User: A tryptophan sits at one edge of the site on this target, a winged helix family transcriptional regulator from Chloroflexota. I have a 64-residue minibinder for it.

Target: MSSDDTSGLKISNVTIDREGRQVYCCGQPVELTWLQFNLLVYLCDNANRVCFYDELLEHAWHYDPDPGDWPIVRLAISRLRKSFQDCLNCKGVSLQIRTVRQIGYSVQISKSSQTGNM

Starting binder: NMSPEEKHKIAIMIYREARKALEQGFSVEEVIKLVKRLLKENGMGEEDLKMILILLAMYMEDQQ

This is the structural model for those sequences.
């Protein structure tokens, strides 16, 4: 089992350069803060399941879990969504971060086929 | 001098101190004064204040 294999975990036209800490949407760089980048990477590595608030604090950012810090996660998610809004004009982009109230967040990766004329 | 990551970590520490003050019964006005003082002491400005105030509002909303 390969822990770094994400072949089934794709966000359409969004590419993550882990070593360069750079995100691209349709080949164009998306400016993310350190917190936003780490959050996105963790969510994408764990796509299609709910990542808990405390899980995100601990594993994306290495904070000790504390419900009083959940607003930090919510603000980061809000800003991450905003950073990709300009990307929505790019064909086929399907970055969907689902909120699961009082539990956490999930990146949803579309399973629809992208073949031929899009 | 200070990287955006270092500034953000300090801002989070200030948010946590503000949250602790709210939990101890200080008024919102007293907590905002504390946040402004700590930001000034760390050479941080308006963007950091806005972020911390948003975080505090979200925290207080969670306590309802």

How do they meet?

Model: The structures and outcomes here are computed, not measured, so real binding may differ. Binder helix 1 runs from the target's Trp34 and Leu35, past Tyr63 and Ile72, to Asp66, Gly68 and Asp69. Helix 3 lies against the target's Pro71, Arg74 and Leu75. Each trial is compared with the reference, the best design so far.

User: Suppose Asp62→Lys were present. Would this binder become a poorer one?

Model: Yes, it is predicted to be poorer. Asp62, on helix 3, forms a salt bridge with the target's Arg74. Lysine probably turns that attraction into repulsion, and the variant has no reliable pose.

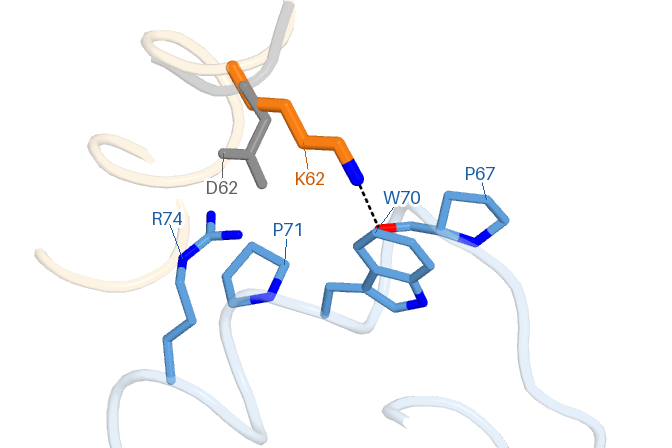
Asp62→Lys near target Pro71 and Arg74, with the old side chain gray, the new one orange and target residues blue. Here and below, any dashes link polar atoms that lie close in one sampled model; the text goes by what most predictions agree on, which may be fewer bonds.

User: Before I put Arg16→Glu on the order sheet, does it hurt binding?

Model: Yes, predicted binding suffers badly. Arg16, on helix 1, rests against the target's Asp69 and pairs with its charge. Glutamate leaves the binder's placement uncertain, plausibly because it faces an acidic patch.

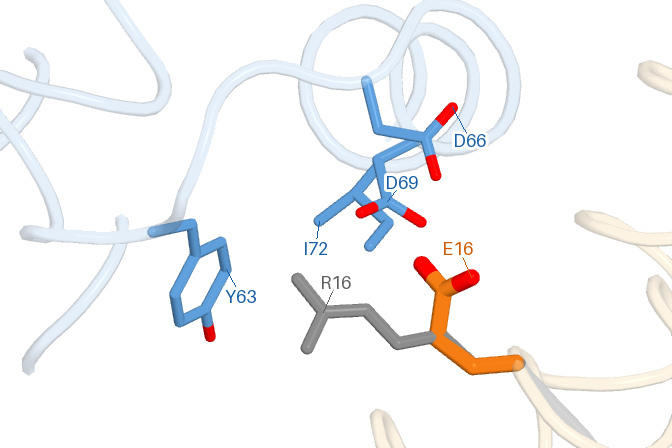
Arg16→Glu, laid onto the reference pose, near target Tyr63, Asp66 and Asp69.

User: Does the Tyr59→Leu variant represent an improvement?

Model: No, a predicted regression. Tyr59, on helix 3, lies against the target's Gly68. Glycine has no side chain, so a flat ring can approach its backbone closely. Leucine may cover it less well, and no clear pose emerges.

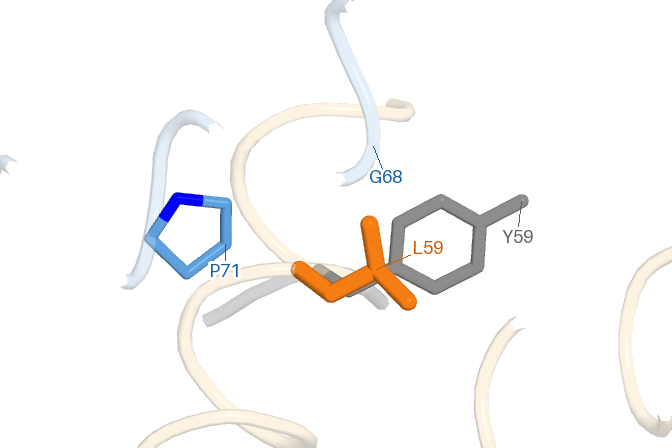
Tyr59→Leu beside target Gly68 and Pro71.

User: Suppose Asp62→Leu were present. Would binding weaken?

Model: Yes, it is expected to. Leucine cannot pair with the target's Arg74, and the pose is again uncertain. Since a neutral replacement also does worse, losing the salt bridge seems costly even without repulsion.

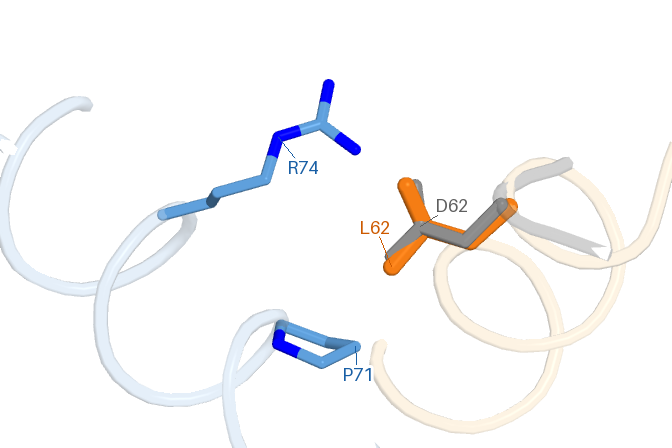
Asp62→Leu beside target Pro71 and Arg74.

User: Before I order Glu5→Met, does it hurt binding?

Model: No, it's essentially neutral in the prediction. Both side chains touch the target's Trp34 from the start of helix 1, suggesting that this contact needs no charge. The reference keeps glutamate.

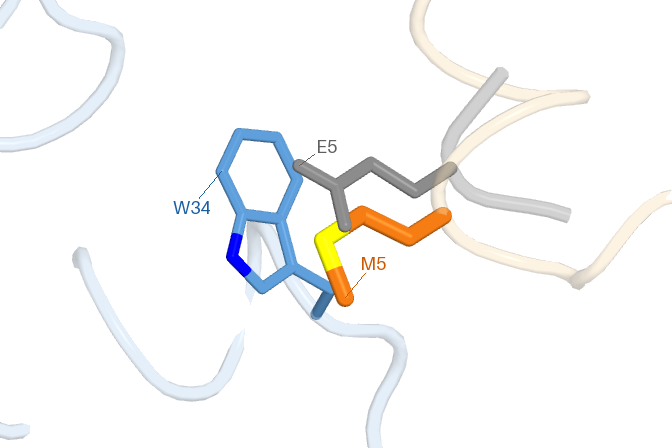
Glu5→Met beside target Trp34.

User: Is the Leu55→Phe variant an improvement?

Model: No, a large predicted regression. Leu55, on helix 3, nestles against the target's Pro71, Ile72 and Leu75. Phenylalanine is also hydrophobic but gives no dependable pose, so its rigid ring is probably too bulky here.

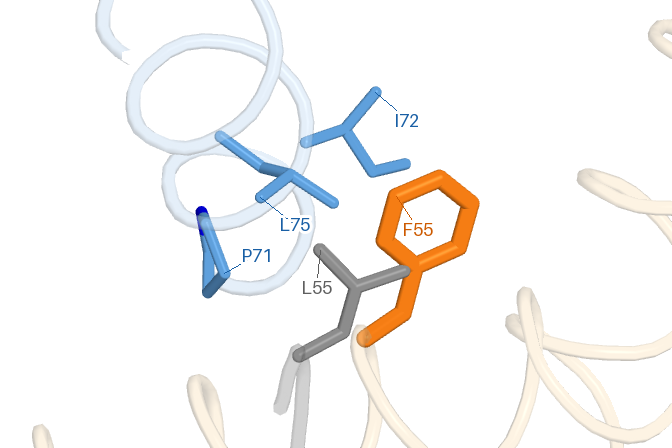
Leu55→Phe among target Pro71, Ile72 and Leu75.

User: Suppose Met51→Thr were present. Would this be a poorer binder?

Model: No, it is predicted to be a far better one. Met51, on helix 3, only grazes the target's Leu75 and Arg79. Threonine hydrogen-bonds to Arg79, and the binder's His8 gains contact with Trp34. A short polar side chain likely suits the arginine better than a long greasy one. This variant becomes the reference.

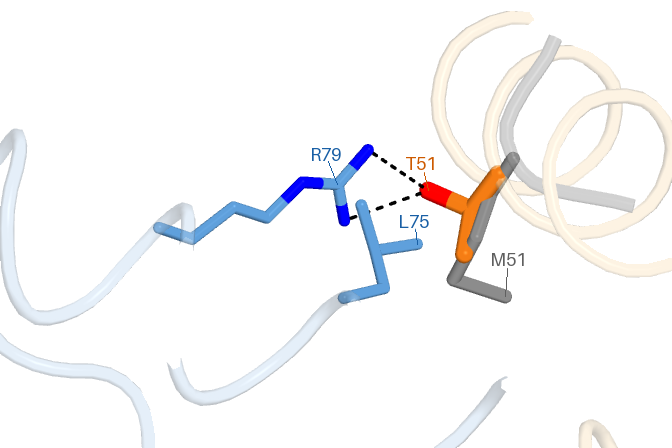
Met51→Thr beside target Leu75 and Arg79.

User: Before I add Tyr59→Trp to the order, does it hurt binding?

Model: No, it actually helps in the prediction. Tryptophan sits on the target's Gly68, as tyrosine does. Its broader ring may cover that backbone more fully, which fits leucine's poorer showing. The reference now carries Thr51 and Trp59.

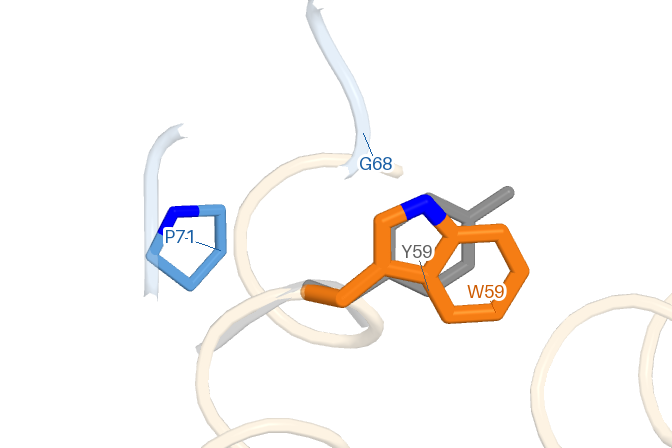
Tyr59→Trp beside target Gly68 and Pro71.

User: Does Glu5→Met represent an improvement on this new reference?

Model: No; predicted binding is neither better nor worse. Methionine again takes over glutamate's contact with the target's Trp34, and Glu5 stays.

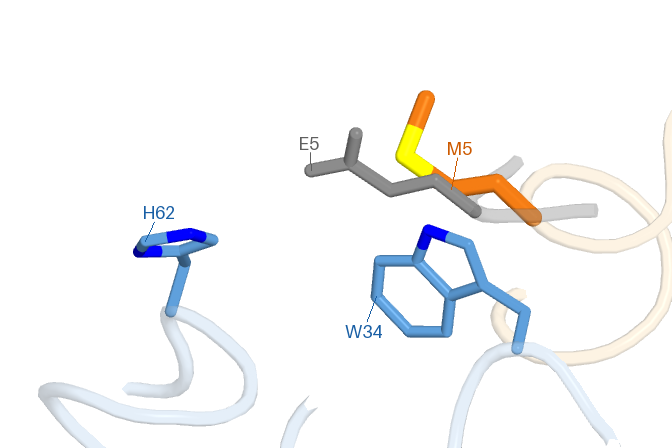
Glu5→Met near target Trp34 and His62.

User: Suppose Met13→Glu were present. Would the binder be poorer?

Model: Yes, far poorer by prediction. Neither residue at this helix 1 position touches the target consistently, so the contacts don't explain it. Extra negative charge near the target's acidic loop, or disturbed packing within the binder, might be responsible.

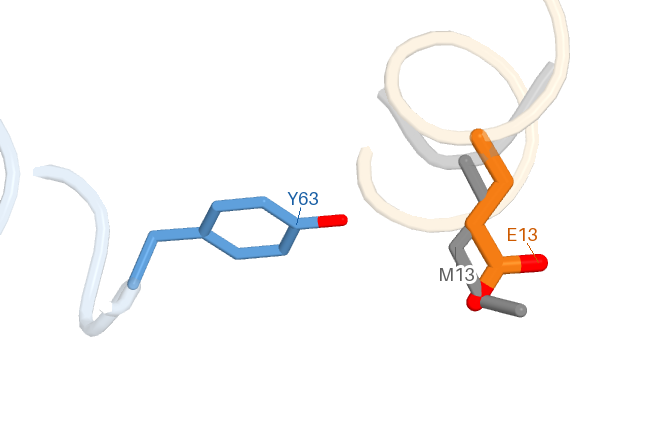
Met13→Glu with target Tyr63.

User: Before Tyr15→Ser goes on the sheet, does it hurt binding?

Model: Yes, modelled binding suffers greatly. Tyr15, on helix 1, hydrogen-bonds to the backbone of the target's Gly68 and leans on Ile72. Serine keeps a hydroxyl but is presumably too short for either job, and the pose becomes unreliable.

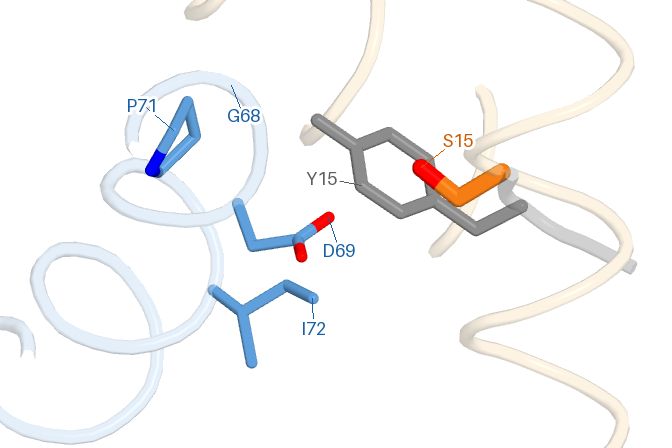
Tyr15→Ser near target Gly68, Asp69 and Ile72.

User: Does the Arg19→Asn variant improve binding?

Model: No, it is a steep predicted regression. From helix 1, Arg19 forms salt bridges with the target's Asp66 and Asp69, and both touches Gly68 and hydrogen-bonds to its backbone. Asparagine, though polar, likely lacks the reach and charge, and no settled pose appears.

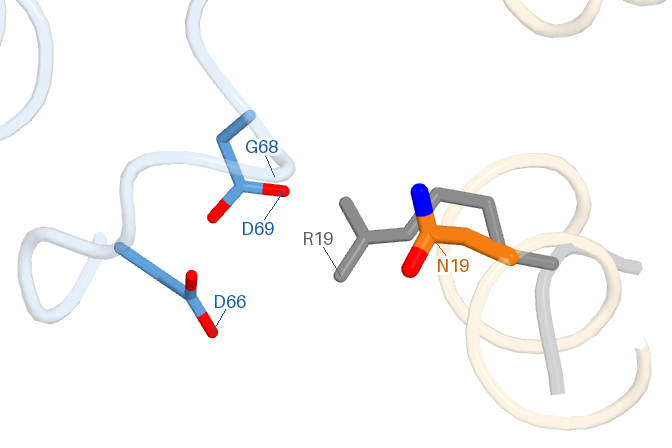
Arg19→Asn near target Asp66, Gly68 and Asp69.

User: Suppose it were Arg19→Met instead. Would that make a poorer binder?

Model: Yes, a much poorer one is expected. Methionine has more length but offers the target's aspartates no charge or hydrogen-bond donor. Placement is again doubtful, suggesting that reach alone is insufficient.

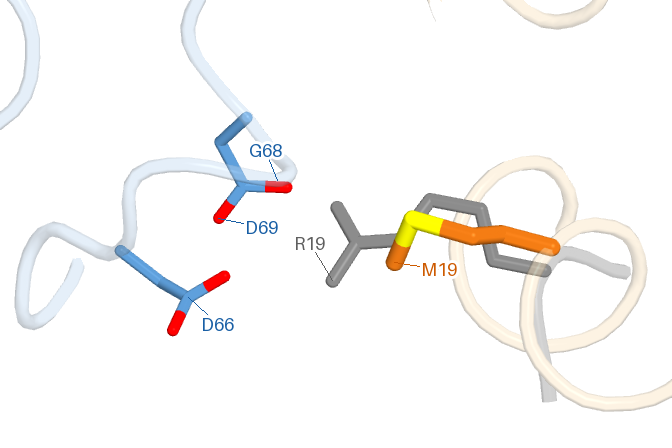
Arg19→Met near target Asp66, Gly68 and Asp69.

User: Before I order Arg19→Phe, tell me: does it hurt?

Model: Yes, predicted binding drops sharply, with no trustworthy pose. A ring might lie on the target's Gly68 but cannot form salt bridges. All three replacements point to arginine's charged, hydrogen-bonding tip as what matters.

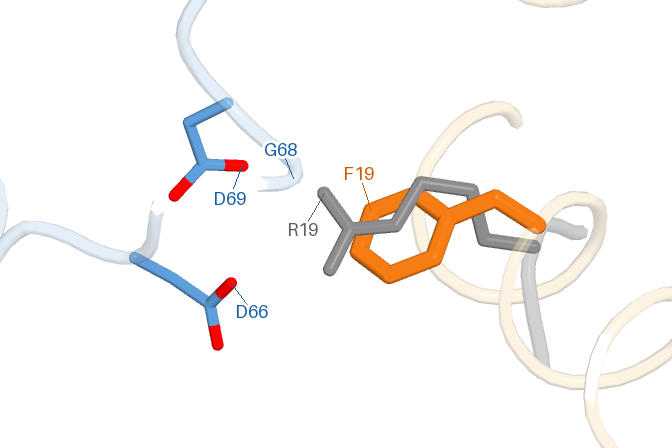
Arg19→Phe near target Asp66, Gly68 and Asp69.

User: Is the Ile12→Met variant an improvement?

Model: No, a large computed regression. Both residues reach the target's Tyr63 and Ile72 from helix 1, though in the variant the binder's Thr51 no longer lies against Arg79. Isoleucine's branched shape may seat the binder better, but the contacts hardly explain so big a loss.

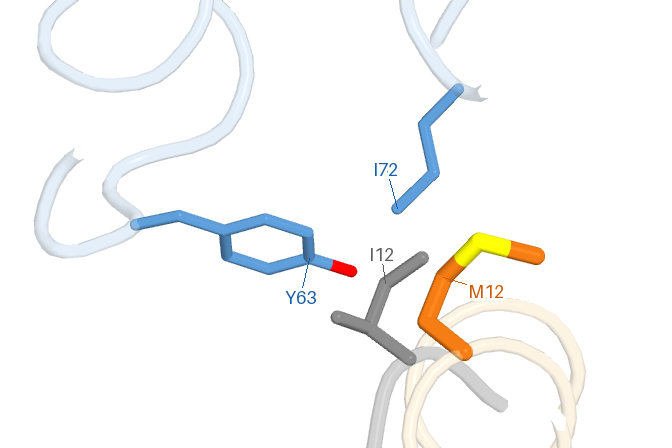
Ile12→Met beside target Tyr63 and Ile72.

User: Suppose His8→Trp were present. Would this binder become poorer?

Model: No, it is predicted to be about as good as before. Either ring, on helix 1, contacts the target's Trp34 and Leu35, so the extra bulk apparently adds little. His8 stays.

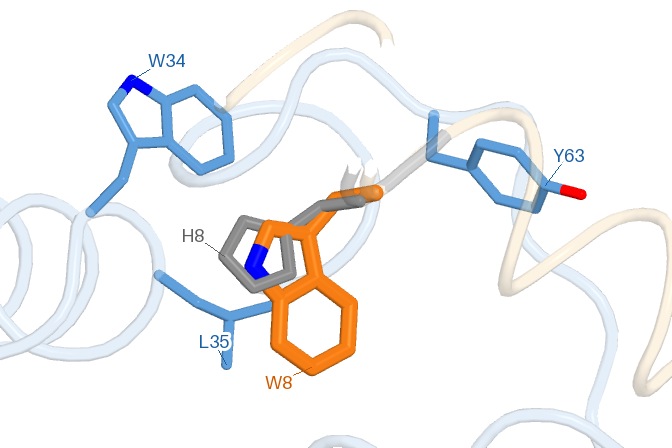
His8→Trp near target Trp34, Leu35 and Tyr63.

User: Which design is best overall?

Model: The one with the mutations Met51→Thr and Tyr59→Trp. It has a confidently modelled interface and is predicted to bind far better than the start.

Final binder: NMSPEEKHKIAIMIYREARKALEQGFSVEEVIKLVKRLLKENGMGEEDLKTILILLAMWMEDQQ

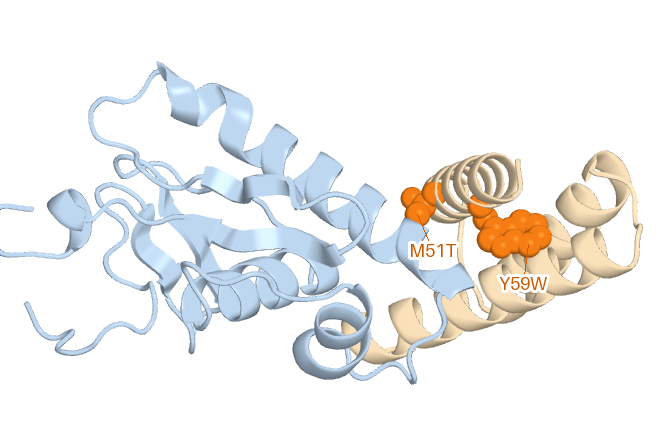
The final complex, with the target pale blue, the binder pale orange and the side chains that differ from the start as orange spheres.

User: What does this target want from a binder?

Model: The predictions favor complementary charges: binder Arg16 and Arg19 at the target's Asp66 and Asp69 patch, and binder Asp62 opposite Arg74. Around the target's Gly68, they favor aromatics, with Tyr15 hydrogen-bonding to the backbone and a broad ring at 59. The hydrophobic surface formed by the target's Tyr63, Pro71, Ile72 and Leu75 suits the binder's branched Ile12 and Leu55, while a small polar Thr51 suits the target's Arg79. Binder positions 5 and 8, near Trp34, tolerate the changes tried without gaining from them.

The predictions argue against removing or reversing the paired charges, shrinking the aromatics at 15 and 59, or placing phenylalanine at 55, methionine at 12 or glutamate at 13.